# Reshaping a minibinder against an Actinomycetes rhamnose isomerase

The surface that this minibinder covered on rhamnose isomerase from Actinomycetes was largely hydrophobic, formed by several helices and a short strand, with glutamates along its rim.

Target sequence: MALLLREAKLGAFDFNSRFYADDDLMVGAADPFQLFRIMHEIVSADALKVEAGIAFMLDQCHNIEPKIPAQIRSVMNVQEATAKALLVNRDALAEAQQAGDVLGANAVFMDAYNTDVRPLLAEVRQEMGLDPDPVTAYRRSGYADKIVAERVGGQQAGWGA

Starting 65-residue binder: DDDDDDDDDENFNLADYYSALRELHSPNASPAAKQRARKRLLKYLFRRYFGFFFSFGGGFFFLRV

At the start, the binder's third helix laid Leu42 and Phe46 against the target's helices, while its Lys39 and Lys43 formed salt bridges. Binder Phe50, in the following strand, lay against target Met39, Phe56, Val78 and Thr82.

All structures and binding changes here were computed, not measured, and reflect how a predictive model judged each variant's interface. Each step altered the best design so far, called the reference, and was compared with it.

## Step 1: Y49K + S55F

Binder Tyr49, ending the third helix, touched target Ile54; Ser55, in the first strand, had no regular partner. The pair gave a predicted gain and became the reference.

In a shifted pose, Lys49 lay against target Leu48 and hydrogen-bonded to the Val50 backbone, while Phe55 found no lasting contact. The backbones of binder Lys49 and Gly51 both bonded to target Ile54, suggesting that strand pairing helped.

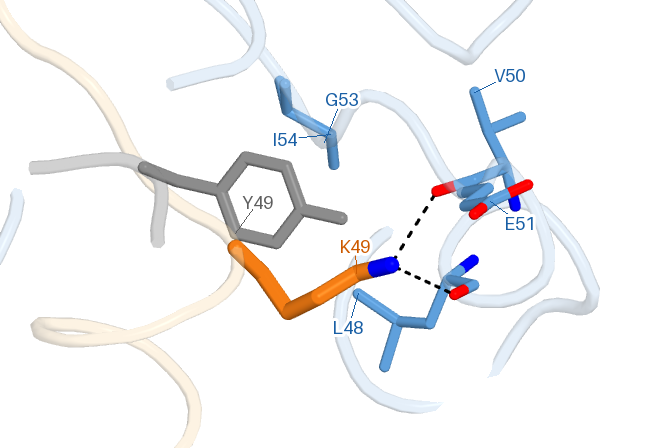
Y49K beside target Leu48, Val50 and Ile54, with the old side chain gray, the new one orange and target residues blue. In every panel, a dashed line is a polar contact in that particular model; the discussion ignores those that don't recur across predictions.

## Step 2: L42S + F50L

Binder Leu42 sat among target Thr82, Ala83, Leu86, Leu120 and Val124, and binder Phe50 among target Met39, Ile42, Ile54, Phe56 and Thr82. Computed binding fell sharply.

The model could not place this variant reliably. Shrinking two hydrophobic anchors, and making one polar, probably removed too much buried surface.

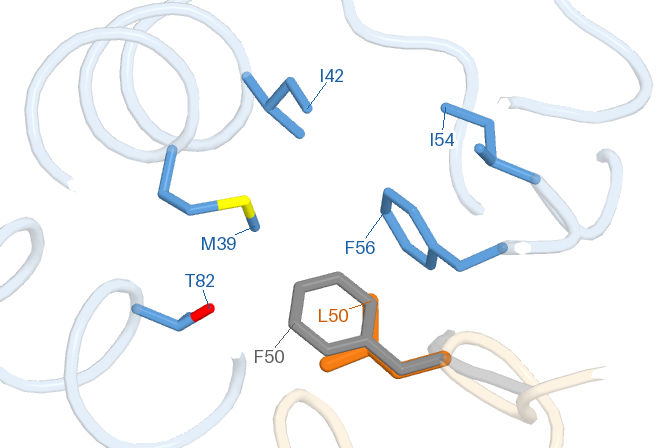
F50L with target Met39, Ile42, Phe56 and Thr82.

## Step 3: L21R + G57D

Leu21, in the binder's second helix, touched target Arg90, whereas its loop residue Gly57 was free. The substitutions were predicted to be tolerated, and the reference stayed.

Arg21 hydrogen-bonded to the backbone of target Val43 and touched Leu86, benefits perhaps offset by repulsion from Arg90. Binder Asp57 only grazed target Gln60 and Lys67.

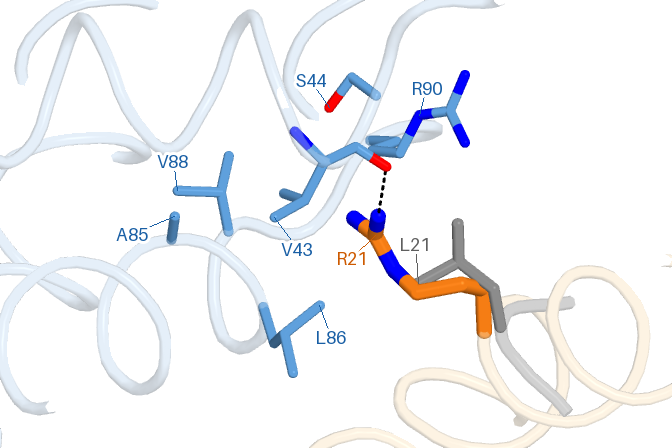
L21R with target Val43, Leu86 and Arg90.

## Step 4: K49L + F50M

Binder Lys49 engaged target Leu48, Val50 and Ile54, while its neighbor Phe50 occupied the hydrophobic patch around target Met39. By the model, this variant was less likely to bind.

The binder adopted a different pose, with Leu49 against target Ile54, Leu58 and Gln79, and Met50 disengaged. Losing the hydrogen bonds and the aromatic ring together may have unseated this junction.

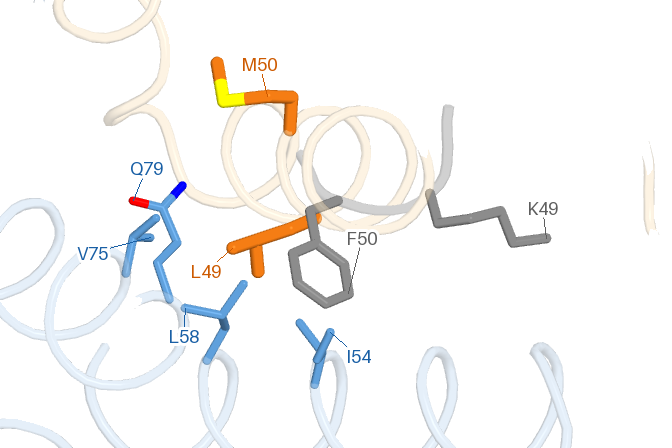
K49L + F50M near target Ile54, Leu58 and Gln79, with the old binder overlaid on the new pose.

## Step 5: L45V + V65W

Leu45, in the binder's third helix, touched target Leu48. The binder's terminal Val65 met target Ile72, Val75 and Pro134, and its backbone bonded to Gln79. A predicted loss followed.

The pose shifted, Val45 merely brushed target Thr82 and Leu86, and Trp65 held no contact. Valine may have been too short at one site, or tryptophan too bulky at the other.

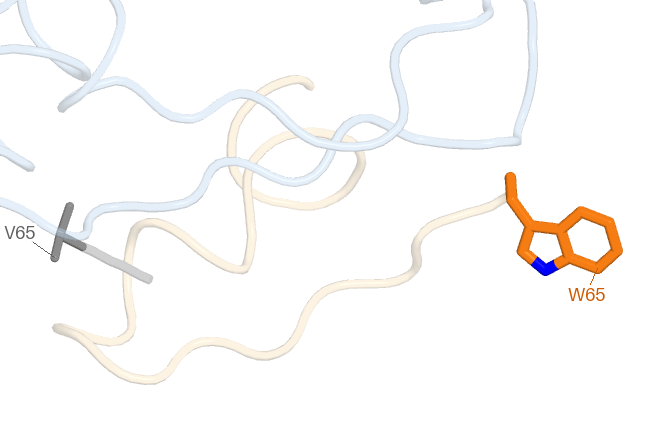
V65W, with the old binder overlaid on the new pose and no target residue near enough to draw.

## Step 6: K43N + K49E

Binder Lys43 formed a salt bridge with target Glu127 and touched Met128; binder Lys49 bonded to the backbone of target Val50 and Ile54. Replacing both was predicted to be severely damaging.

In a different pose, Asn43 retained only target Met128, and Glu49 lay beside target Glu51. A lost salt bridge and a new like-charge pairing plausibly suited the acidic rim poorly.

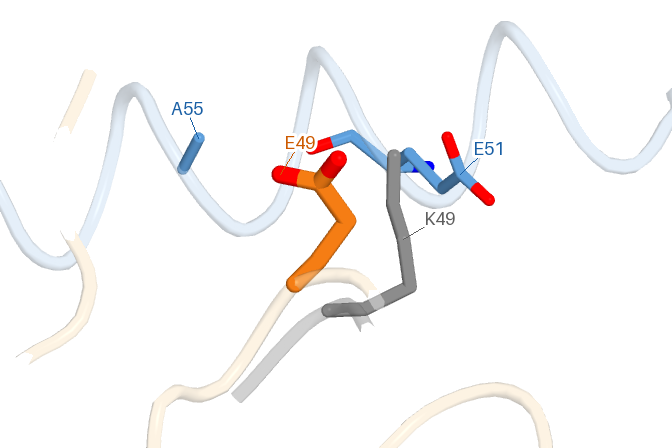
K49E near target Glu51 and Ala55, with the old binder overlaid on the new pose.

## Step 7: F56R + F61L + R64Q

In the binder's first strand, Phe56 touched target Lys67 and Ile68. Its second-strand Phe61 was free, and its loop residue Arg64 skimmed target Met128 and Leu130. Computed binding went down.

Arg56 formed a salt bridge with target Asp59, while Leu61 and Gln64 had no stable partners. The pose moved and rearranged the second helix's contacts, which may have outweighed the new charge pair.

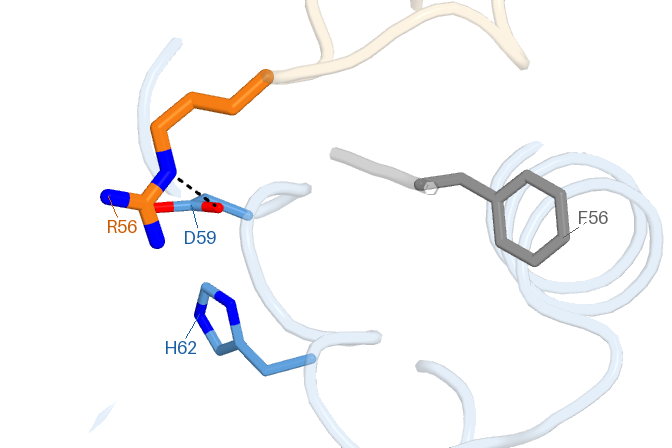
F56R near target Asp59 and His62, with the old binder overlaid on the new pose.

## Step 8: Y18S + G51K

Tyr18, in the binder's second helix, hydrogen-bonded to the backbone of target Ala45; binder Gly51 paired with target Ile54 and Phe56. The result was a predicted loss.

Lys51 preserved the backbone pairing, but Ser18 lost touch and the pose shifted. Serine's short reach is one possible cause, although neither substitution was tested alone.

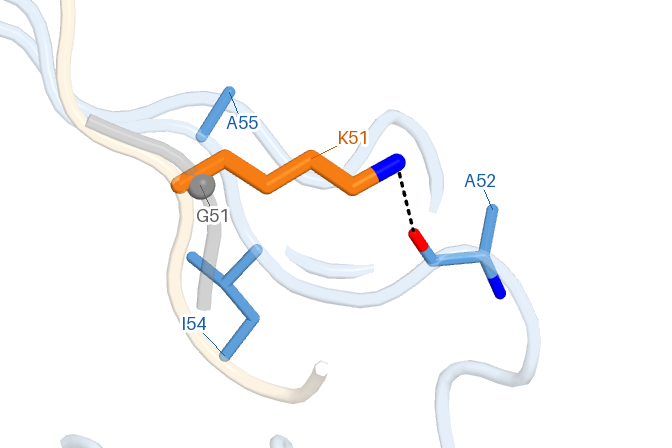
G51K with target Ala52, Ile54 and Ala55.

## Step 9: L21R + G51H

Binder Leu21 rested against target Arg90, and binder Gly51 offered only backbone bonds to the target strand. This variant was more likely to bind, by the model, and became the reference.

His51 kept those bonds, added one to the backbone of target Ala52 and touched Gly53. Arg21 again reached target Val43 and Leu86. Since L21R had been neutral alongside G57D, histidine seemed the likelier contributor, though the two may have cooperated.

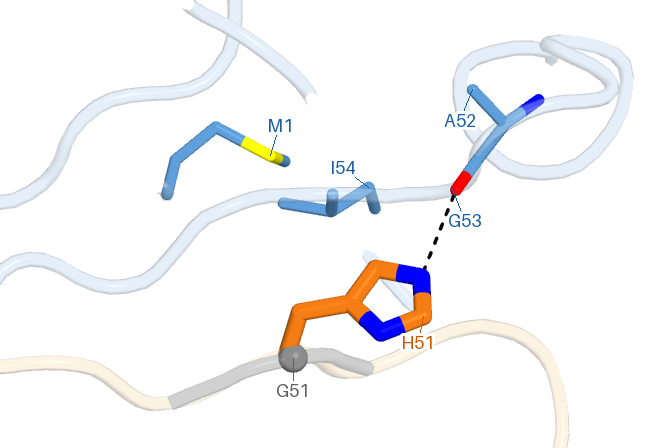
G51H with target Ala52, Gly53 and Ile54.

## Step 10: F61V + R64H

Binder Phe61 now grazed target Ala157, and binder Arg64 lightly met target Met128, Leu130 and Ala161. Computed binding held about level, leaving the reference in place.

Val61 had no persistent contact, while His64 settled against target Leu130. Both positions appeared peripheral.

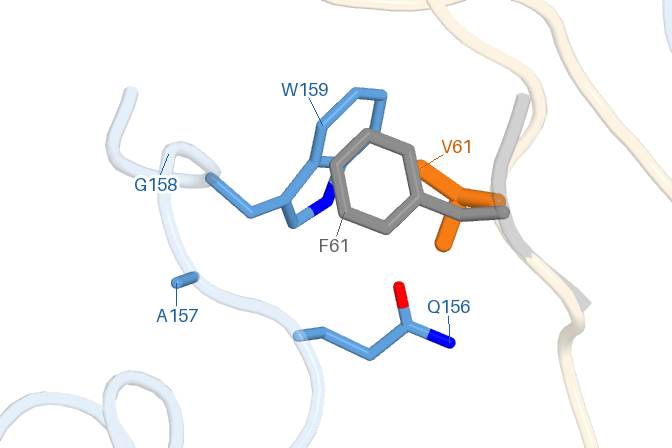
F61V with target Gln156, Ala157 and Trp159.

## Step 11: F53Y + F61V

Phe53, in the binder's first strand, touched target Ala55 and Met57 and paired with the backbone of target Phe56 and Leu58. Binder Phe61 skimmed target Ala157. The model predicted little change, and the pair was not adopted here.

Tyr53 kept these contacts and also leaned on target Phe56; Val61 was free. The added hydroxyl apparently offered little.

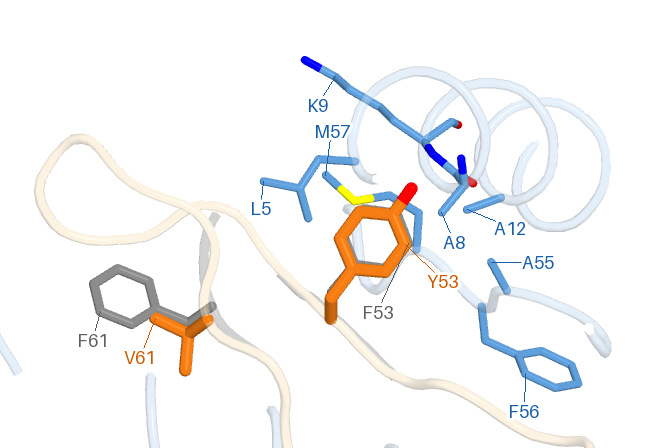
F53Y + F61V with target Ala55, Phe56 and Met57.

## Step 12: L45F + F46L + R47I

Along the binder's third helix, Leu45 touched target Leu48 and Arg47 touched target Met128. Between them, Phe46 spanned target Gln79, Thr82, Leu121, Val124 and Met128. The predicted loss was large.

Leu46 retained only target Gln79, Phe45 moved to target Val43, and Ile47 stayed on target Met128. The smaller residue at 46 probably failed to bridge the target's helices, though its altered neighbors may have shared the cost.

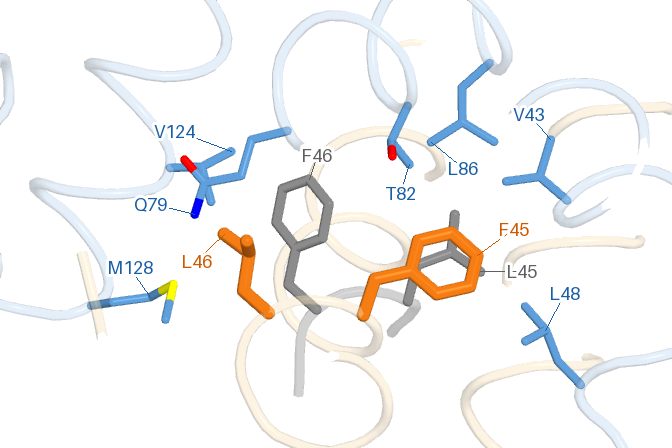
L45F + F46L with target Val43, Leu48, Gln79, Val124 and Met128.

## Step 13: R21E + F50A + F54N

Binder Arg21 engaged target Val43 and Leu86. In the binder's first strand, Phe50 covered the patch around target Met39, and Phe54 touched target Leu58 and Gln71. The model rated this variant far less likely to bind.

Glu21 formed a salt bridge with target Arg90, but Ala50 and Asn54 disengaged as the pose shifted. A favorable charge pair seemingly could not replace the aromatic packing.

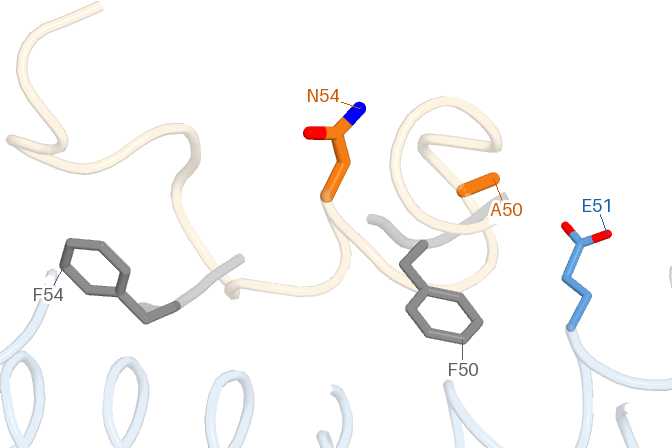
F50A + F54N near target Glu51, with the old binder overlaid on the new pose.

## Step 14: K39S + K43W

Binder Lys39 formed salt bridges with target Glu123 and Glu127, and binder Lys43 shared the latter. Computed binding dropped steeply.

Ser39 scarcely reached the target, and the pose shifted. Trp43 lay across target Val124, Glu127 and Met128, but the salt bridges were gone, suggesting that this acidic helix needed positive charge more than bulk.

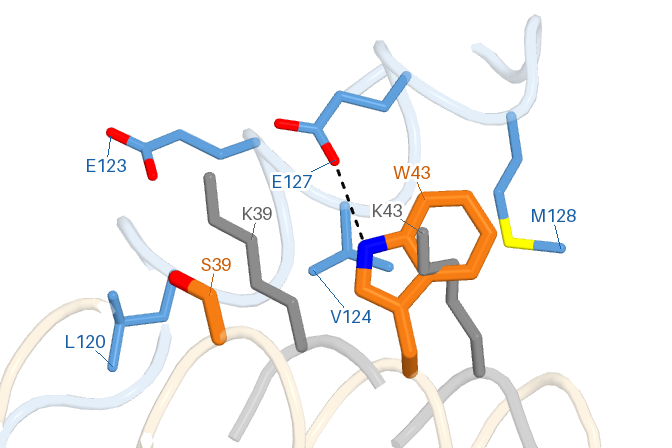
K39S + K43W with target Glu123, Val124, Glu127 and Met128.

## Step 15: F53V + L63I

Binder Phe53 lay over target Ala55 and Met57; Leu63, in the binder's second strand, met target Gln71, Ile72 and Val75. The pair was predicted to be tolerated but was not carried forward.

Val53 lost target Ala55 yet kept its backbone bonds, and Ile63 lost only target Ile72. At position 53, strand pairing probably mattered more than the ring.

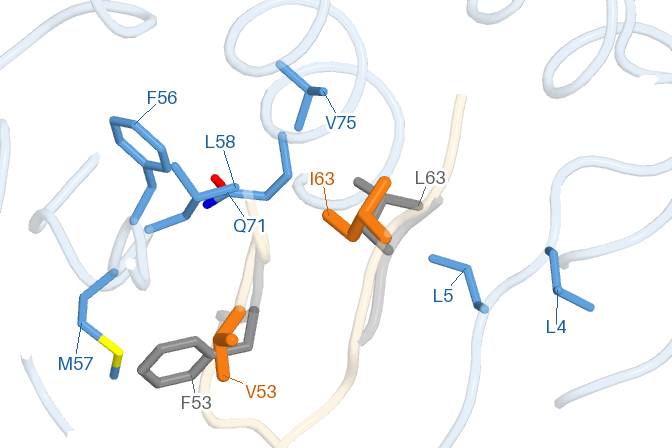
F53V + L63I with target Met57, Leu58, Gln71 and Val75.

## Step 16: L14V + K49Q + F56Y

Leu14, in the binder's second helix, touched target Leu48 and Lys49. The binder's own Lys49 bonded to the backbone of target Leu48, Val50 and Ile54, and binder Phe56 met target Lys67. Together, the substitutions were predicted to be damaging.

In a shifted pose, Val14 lost contact, Gln49 kept only its backbone bond to target Ile54, and Tyr56 still met target Lys67. Shorter side chains at 14 and 49 may have loosened the hold around target Leu48.

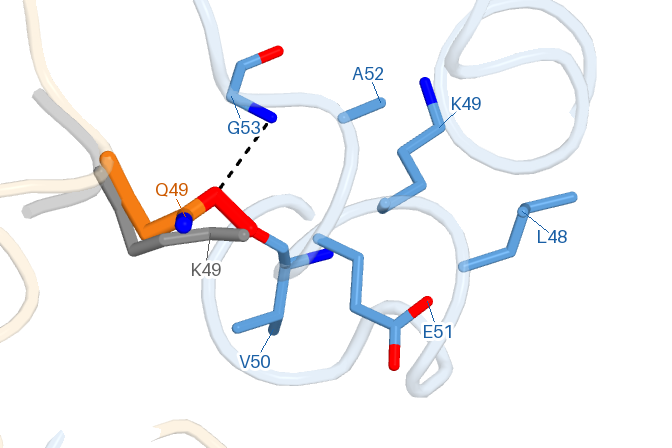
K49Q with target Leu48, Val50 and Glu51.

## Step 17: L42F + F62I

Binder Leu42 nestled between the target helices bearing Leu86 and Val124, while Phe62, in the binder's second strand, had no regular partner. Computed binding declined.

Phe42 reached target Leu87, Val117 and Leu121 but left Thr82, Leu86 and Val124; binder Ile62 stayed free. The pose shifted, perhaps to accommodate the larger ring.

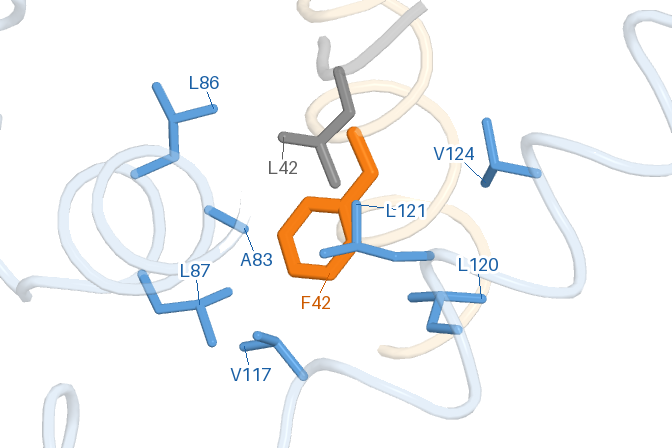
L42F with target Ala83, Leu87, Val117, Leu120 and Leu121.

## Step 18: F52L + G57A

Phe52, in the binder's first strand, contacted target Phe56, Leu58, Val75 and Val78; binder Gly57 was unengaged. Binding became less likely, by the model.

Leu52 kept the same partners and Ala57 gained none, so the local contacts did not explain the result. Subtler repositioning was possible, since binder Phe56, Leu63 and Val65 all shed contacts.

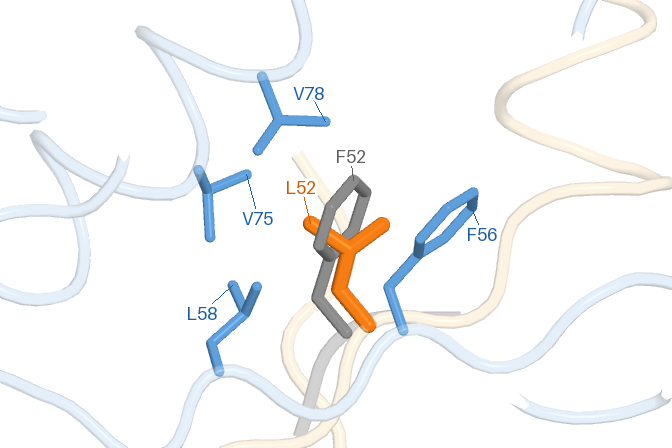
F52L with target Phe56, Leu58, Val75 and Val78.

## Step 19: R38L + F53Y + F61V

Arg38, in the binder's third helix, lay against target Leu87 and Leu120. Binder Phe53 covered target Ala55 and Met57, and binder Phe61 brushed target Ala157. The combination was predicted to be advantageous and became the reference.

Leu38 kept both leucine contacts and added target Leu86; Tyr53 preserved its predecessor's contacts, and Val61 was free. Because F53Y + F61V had been neutral on the same reference in step 11, the gain pointed to R38L. A nonpolar side chain probably suited this leucine cluster better than a charged one.

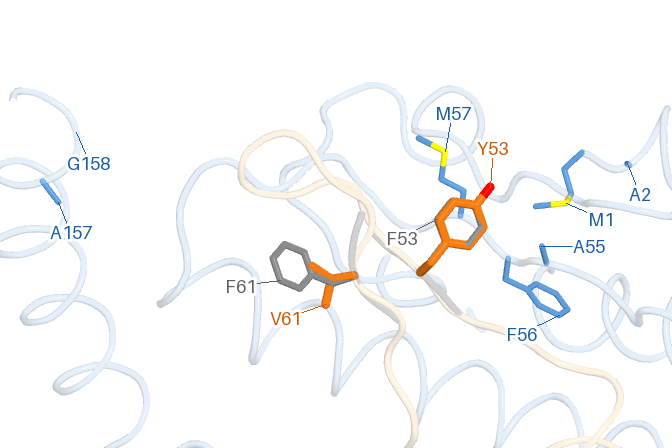
F53Y + F61V with target Ala55, Met57 and Ala157.

## The final design

The design from step 19 was the best overall, carrying L21R + R38L + Y49K + G51H + F53Y + S55F + F61V. By the model, it was far more likely to bind than the starting design, and its interface was predicted with confidence.

Final sequence: DDDDDDDDDENFNLADYYSARRELHSPNASPAAKQRALKRLLKYLFRRKFHFYFFFGGGFVFLRV

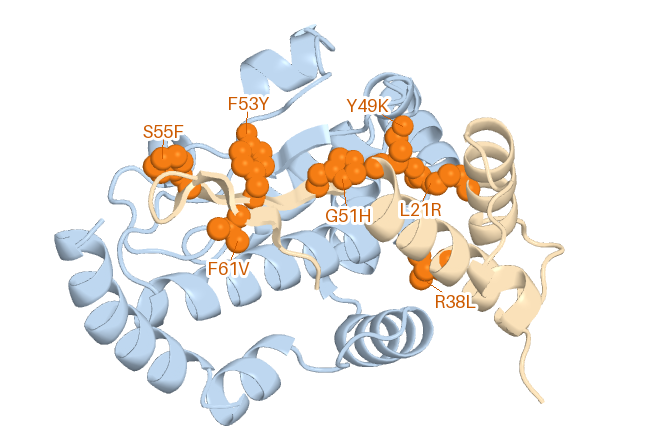
The final complex, with the target pale blue, the binder pale orange and side chains that differ from the start as orange spheres.

## What this target wants from a binder

The predictions favored a hydrophobic helix face against the target's helices, with leucines at binder positions 38 and 42 and phenylalanine at 46. Beside it, they favored Lys39 and Lys43 opposite target Glu123 and Glu127. At binder position 49, lysine reached the backbone of target Leu48 and Val50, and variants carrying tyrosine, leucine, glutamate or glutamine all fared worse.

They also favored a binder strand paired with the target backbone from Ile54 to Leu58, with phenylalanines at 50, 52 and 54 covering hydrophobic surface and histidine at 51 adding a hydrogen bond. Binder position 53 accepted phenylalanine, tyrosine or valine, and positions 61, 63 and 64 allowed some variation.

Most substitutions came in groups, so these preferences remain inferences. The predictions argued against shrinking the aromatic anchors, removing the rim lysines, placing an acid beside target Glu51, or putting bulky rings at binder positions 42 and 65. A new salt bridge did not rescue computed binding in variants that lost hydrophobic packing.